Interviewer: The target is a DUF3168 domain-containing protein from Sphingobium: MATNLDLTHAMRGKIMAALKADTALAAIVGSRIYPQAVPATPVYPFIKLGAAITTPLFIDGNDGTQYSAAVHCFTKKGDDPEVEAMTINSEIVRILNTMEVAAIGVSLTMDVTPRQAQVMQDGDADAFHGFVTFDANAS

The starting minibinder is: SELYEFTLPAEEVDDEFIERIRAAVERFAEERGLRFRAQFPAEPGMEFYLYSMWNDKGDGYSVPVEVARNEERAVVSIDILPRN

Designer: Every structure and every effect on binding here is a computed prediction, not a measurement.

Interviewer: The first mutant pairs Arg37Ile in binder strand 2 with Ser62Ala in strand 4. The arginine hydrogen-bonds to the backbone of target Gly123, the serine to target Asp122. Would it bind more weakly than the starting design, or more strongly?

Designer: More weakly, by prediction. Ile37 finds no lasting contact and Ala62 only grazes Asp122. The lost hydrogen bonds probably matter, though their effects can't be separated.

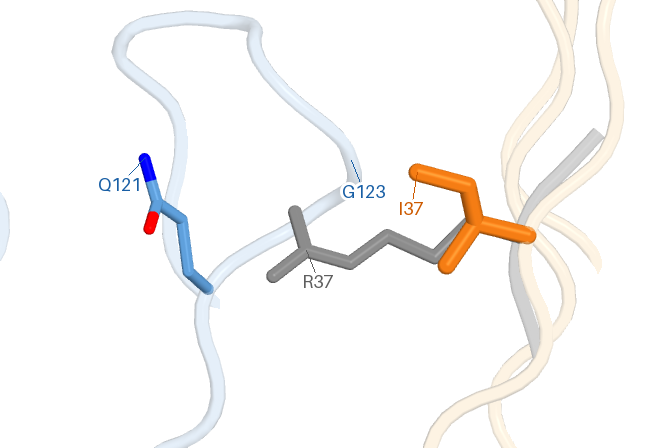
Arg37Ile beside target Gln121 and Gly123, with the old side chain gray, the new one orange and target residues blue. Each close-up shows one of several predicted models, with close polar atoms joined by dashes; a bond that most other predictions lack is treated as absent in the text.

Interviewer: In binder strand 3, Phe48 rests against target His72, Met120, His129 and Phe131, while Ser52 hydrogen-bonds to target Asp122 and the Gly123 backbone. Does Phe48Asn with Ser52Tyr undermine that interface?

Designer: Yes, predicted binding weakens. Asn48 retains only Phe131, and Tyr52 leans on Gly123 and bonds to target Asp124 instead. Lost aromatic packing, added bulk at 52, or both could be responsible.

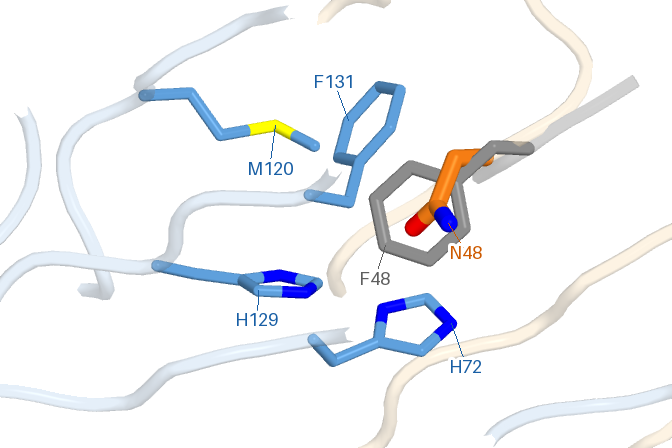
Phe48Asn with target His72, Met120, His129 and Phe131.

Interviewer: Binder Arg69, in strand 4, grazes target Ile53. Its loop neighbour Asn70 touches Ile53 and hydrogen-bonds to target Thr55. What would you anticipate from Arg69Met with Asn70Ala?

Designer: Essentially no change in predicted binding, so neither is kept. Met69 still grazes Ile53 and Ala70 rests against it. The Thr55 bond seems dispensable in this pairing.

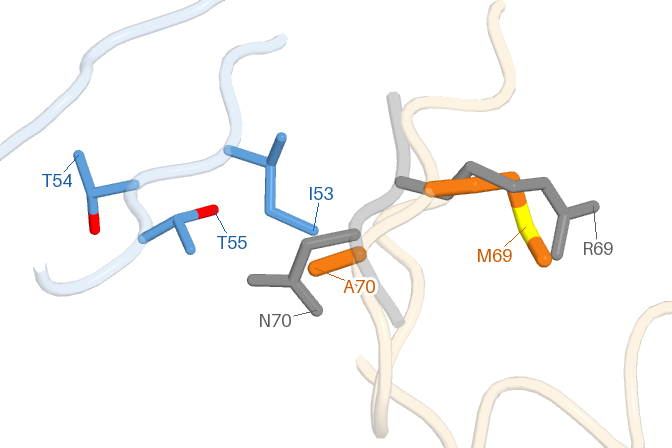
Arg69Met and Asn70Ala with target Ile53, Thr54 and Thr55.

Interviewer: Return to binder Ser52, bonded to target Asp122 and Gly123. If Ser52His were the only difference, would binding remain the same?

Designer: No, it is predicted to fall sharply. Histidine keeps both hydrogen bonds, but binder Trp54 loses its packing against Gly123, as in the mutant containing Tyr52. A ring may be too bulky beside this target loop, though the contacts hardly explain so large a drop.

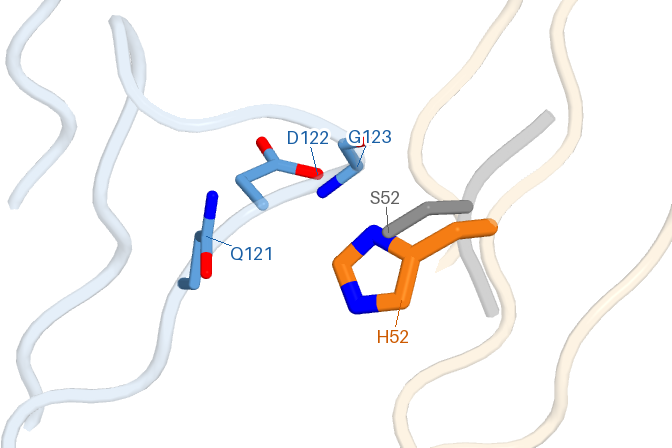
Ser52His with target Gln121, Asp122 and Gly123.

Interviewer: The binder's N-terminal Ser1 hydrogen-bonds to the backbone of target Val38 and Pro39. How does Ser1His compare in affinity with the best design so far?

Designer: It is a close match in the predictions and isn't adopted. His1 touches Val38 and bonds to the target backbone at Val38 and Ala40. A contact made partly through the binder's main chain probably tolerates different side chains.

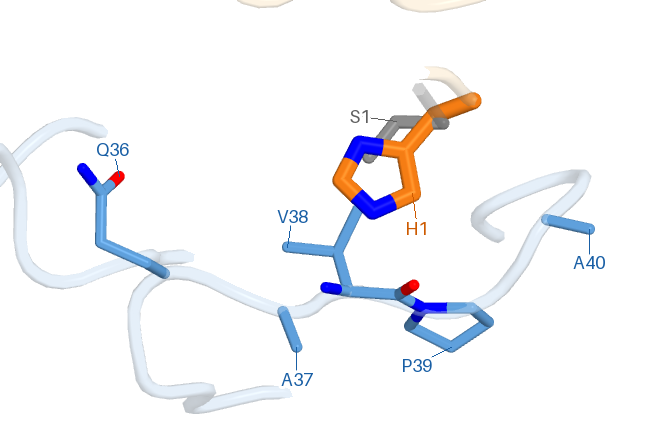
Ser1His with target Gln36 through Ala40.

Interviewer: Binder Glu66, in strand 4, lies against target Gly50, Ala51 and His72, hydrogen-bonding to His72 and the Ala51 backbone. Does Glu66Tyr give the target a stronger partner?

Designer: No, a weaker one, as modelled. Tyrosine contacts target Ala51, Ala69 and Ala70 but makes neither bond. Nonpolar contact apparently can't replace what the carboxylate provides.

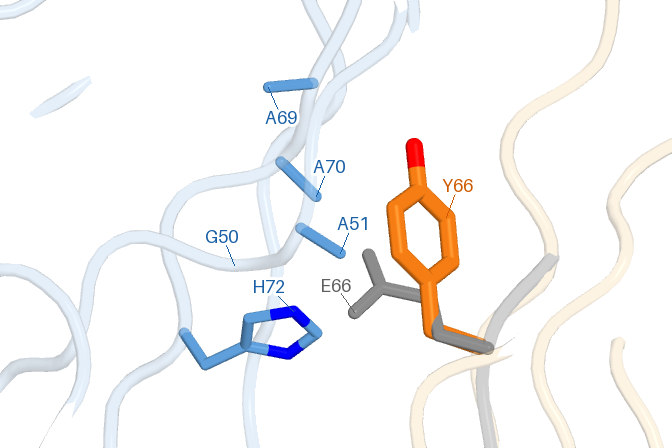
Glu66Tyr with target Gly50, Ala51, Ala69, Ala70 and His72.

Interviewer: Asn70Gln lengthens the binder loop residue that meets target Ile53 and Thr55. Would this mutant bind more weakly or more strongly?

Designer: More weakly, the prediction says. Gln70 keeps both contacts, but binder Ala68 loses target Ala51 and Ala52, and binder Glu66 loses target Gly50. The extra length may shift strand 4. However, the mutant containing Ala70 loses the same Ala68 contacts without penalty, so the cause is uncertain.

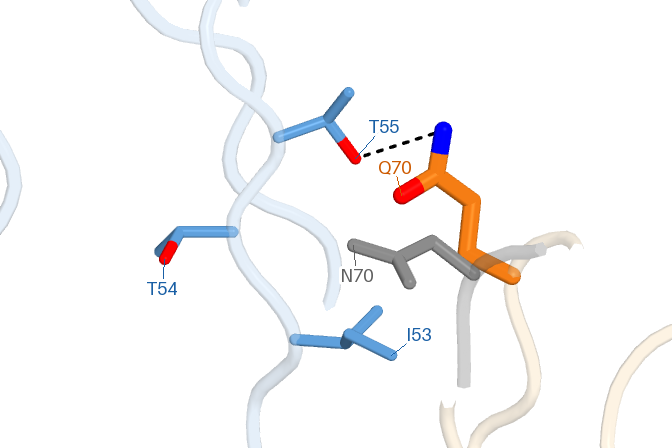
Asn70Gln with target Ile53, Thr54 and Thr55.

Interviewer: In binder strand 2, Ala42 skims target Gln118 and Glu43 rests against it. Does Ala42Leu with Glu43Ser undermine what the design does well?

Designer: No, predicted binding keeps pace, though the pair isn't retained. Leu42 still hardly reaches Gln118, while Ser43 hydrogen-bonds to target Gln116 and Gln118. Such bonds may gain little because they replace bonds to water.

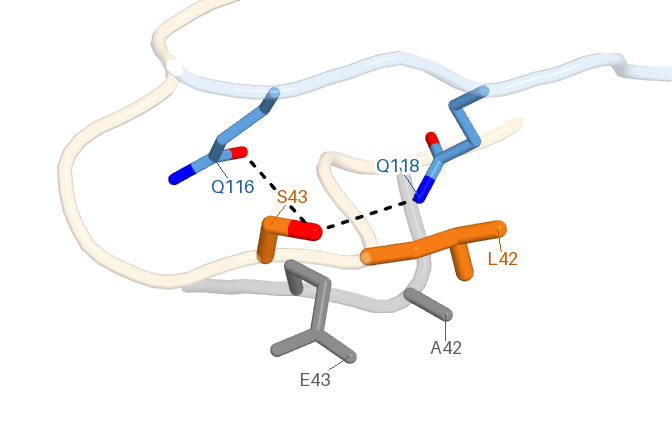
Ala42Leu and Glu43Ser with target Gln116 and Gln118.

Interviewer: What would you anticipate from Glu43Asp alone, shortening the binder side chain that lies against target Gln118?

Designer: Much the same computed binding, so the starting design stands. Asp43 touches and hydrogen-bonds to target Gln116, apparently an even trade of one glutamine for another.

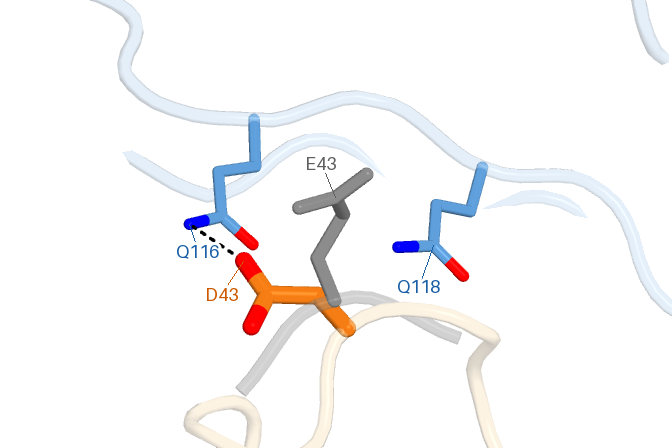
Glu43Asp with target Gln116 and Gln118.

Interviewer: Binder Ala68, in strand 4, sits against target Ala51, Ala52 and Ile53. With Ala68Gln as the only difference, would binding stay the same?

Designer: No, it is predicted to increase, making this the best design so far. Glutamine keeps those contacts and also reaches target Ala69. No new hydrogen bond appears, so the longer side chain probably helps by covering more of this small-residue patch.

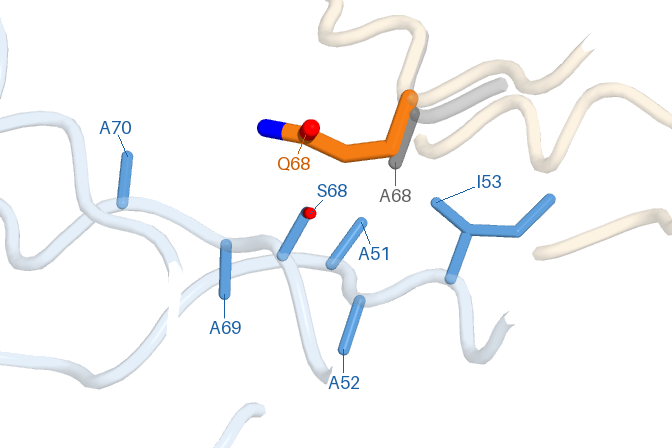
Ala68Gln with target Ala51, Ala52, Ile53 and Ala69.

Interviewer: With Gln68 carried forward, binder Val75 in strand 5 touches target Ile53. How does the Val75Tyr mutant compare in affinity?

Designer: It falls far short in the predictions. Tyr75 leaves Ile53 for target Ala51 and Ala52 and hydrogen-bonds to target Gln36. Binder Asn70 also loses Ile53, and binder Gln68 loses target Ala69. The large ring likely disrupts a patch that valine fits neatly.

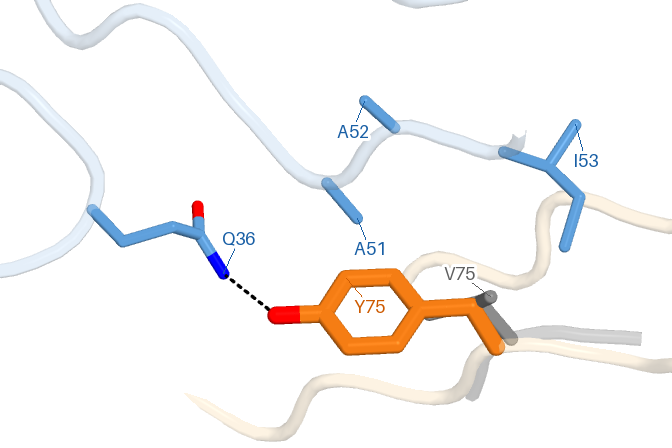
Val75Tyr with target Gln36, Ala51, Ala52 and Ile53.

Interviewer: Binder Arg37 bonds to the backbone of target Gly123. Does Arg37Lys make a stronger partner?

Designer: No, an equivalent one by prediction, so arginine stays. Lysine rests against Gly123 without the hydrogen bond. That suggests a long, positively charged side chain can serve here even without that bond.

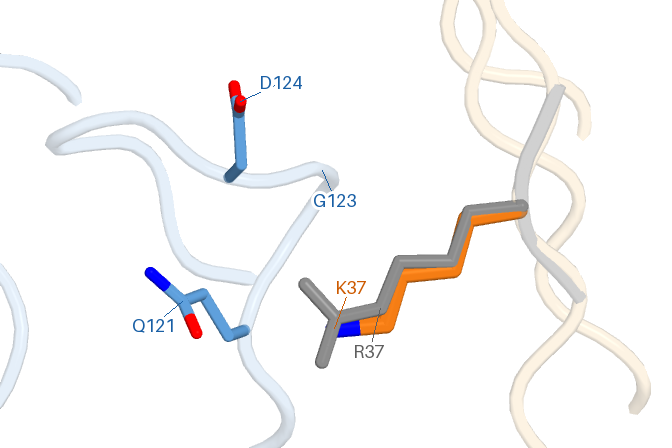
Arg37Lys with target Gln121, Gly123 and Asp124.

Interviewer: Binder Leu50, in strand 3, contacts target Met120, Asp122 and His129. Would Leu50Gln bind more weakly than the best design so far, or more strongly?

Designer: More strongly, as modelled, and it is carried forward with Gln68. Glutamine keeps those neighbours and adds hydrogen bonds to Asp122 and His129. An amide probably suits these polar groups better than leucine does, even though binder Phe48 loses contact with Met120 and His129.

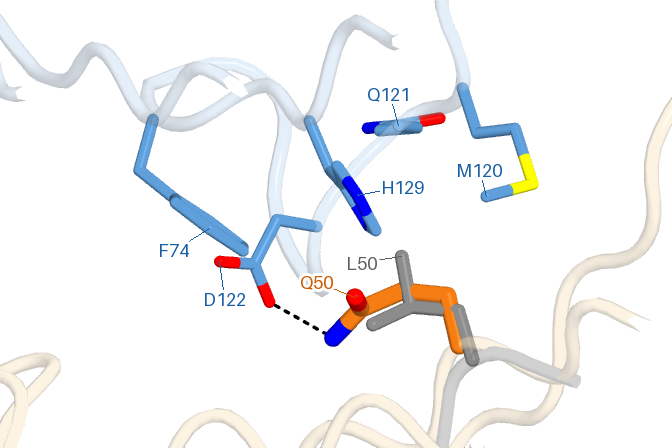
Leu50Gln with target Met120, Asp122 and His129.

Interviewer: The binder's C-terminal Asn84 bonds through its backbone to target Lys76. Does Asn84Arg undermine the design?

Designer: No, predicted binding holds level, and asparagine stays. Arg84 makes the same backbone bond, which is presumably why the side chain matters little.

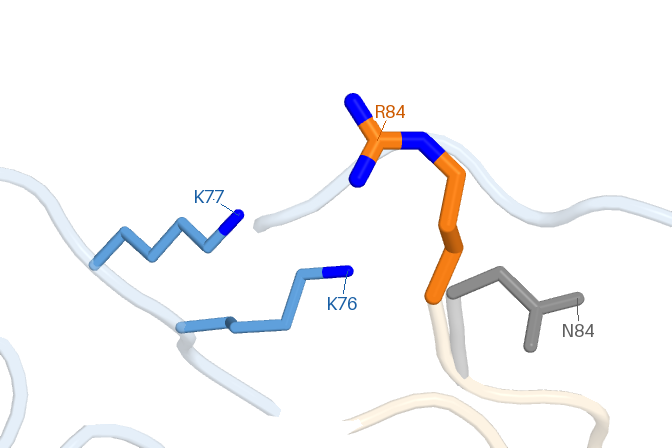
Asn84Arg with target Lys76 and Lys77.

Interviewer: Binder Pro41, in strand 2, touches target Met120 and Phe131. Binder Pro82, in strand 5, only brushes target Ala40, Pro42 and Tyr44. What would you expect from Pro41Phe with Pro82Asn?

Designer: A predicted improvement, and both are kept. Phe41 lies against target Gln116, Gln118 and Phe131. Asn82 hydrogen-bonds to target Ala40 and Thr41, including a main-chain pairing with Ala40, and binder Glu43 gains a salt bridge to target Arg115. A larger nonpolar surface at 41 could help, as could the donor groups that proline lacks at 82, but neither substitution can take sole credit.

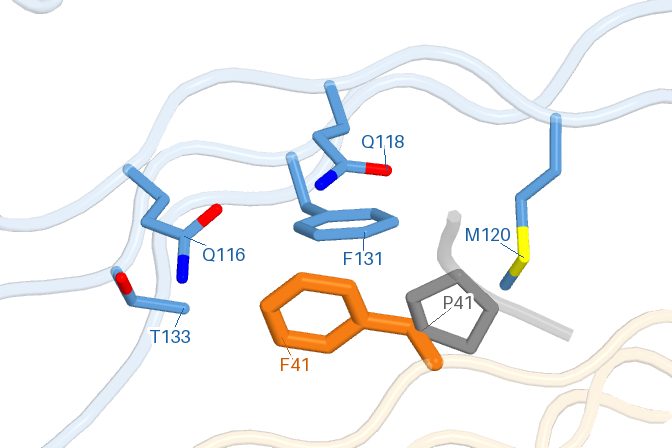
Pro41Phe with target Gln116, Gln118, Met120 and Phe131.

Interviewer: If Phe41Leu alone replaced that binder ring against target Gln116, Gln118 and Phe131, would binding remain the same?

Designer: Yes, about the same by prediction, so Phe41 remains. Leucine touches target Gln118, Met120 and Phe131. A sizeable hydrophobic side chain seems sufficient here, aromatic or not.

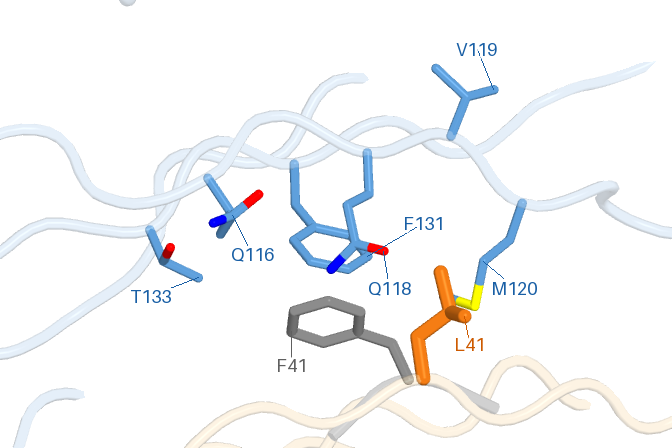
Phe41Leu with target Gln116, Gln118, Met120 and Phe131.

Interviewer: Glu66Lys reverses the charge of the binder residue bonded to target His72 and the Ala51 backbone. How does its affinity compare with the best design so far?

Designer: It is predicted to be far lower. Lysine keeps only a bond to the Ala51 backbone. Nearby, binder Gln68 loses Ala51 and binder Asn70 loses its bond to target Thr55. Both lysine and tyrosine give up His72, which suggests that glutamate's pairing with this histidine is important.

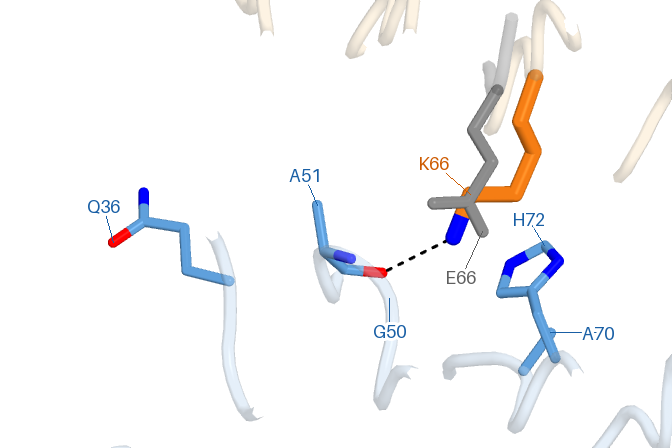
Glu66Lys with target Gly50, Ala51 and His72.

Interviewer: Which design comes out best overall?

Designer: The one carrying Ala68Gln, Leu50Gln, Pro41Phe and Pro82Asn. It is predicted to bind far better than the starting design, and its interface is modelled with confidence.

Its sequence is: SELYEFTLPAEEVDDEFIERIRAAVERFAEERGLRFRAQFFAEPGMEFYQYSMWNDKGDGYSVPVEVQRNEERAVVSIDILNRN

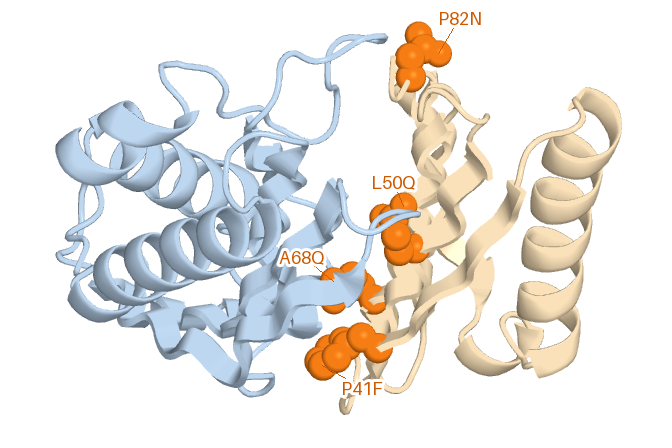
The final complex, with the target pale blue, the binder pale orange and side chains that differ from the start as orange spheres.

Interviewer: What does this target want from a binder?

Designer: The predictions favor binder strands that combine nonpolar packing with well-placed hydrogen bonds. Against target Phe131, that means binder Phe48 and a hydrophobic residue at 41, either phenylalanine or leucine. For the polar contacts, they favor binder Glu66 facing target His72, binder Gln50 facing target Asp122 and His129, and a small serine at 52 beside target Asp122 and Gly123.

Along target Ala51 to Ile53, they favor binder Gln68 and a compact Val75. Binder Asn82 adds bonds to target Ala40 and Thr41, although its contribution, like those of binder Phe48 and Ser62, is seen only in paired substitutions.

Binder positions 1, 43 and 84 tolerate the alternatives tried, and 37 accepts lysine. The predictions argue against rings at 52 or 75, tyrosine or lysine at 66, and glutamine at 70. They also suggest judging a substitution by what happens to its neighbours, since a side chain can keep its own hydrogen bonds while the design as a whole fares worse.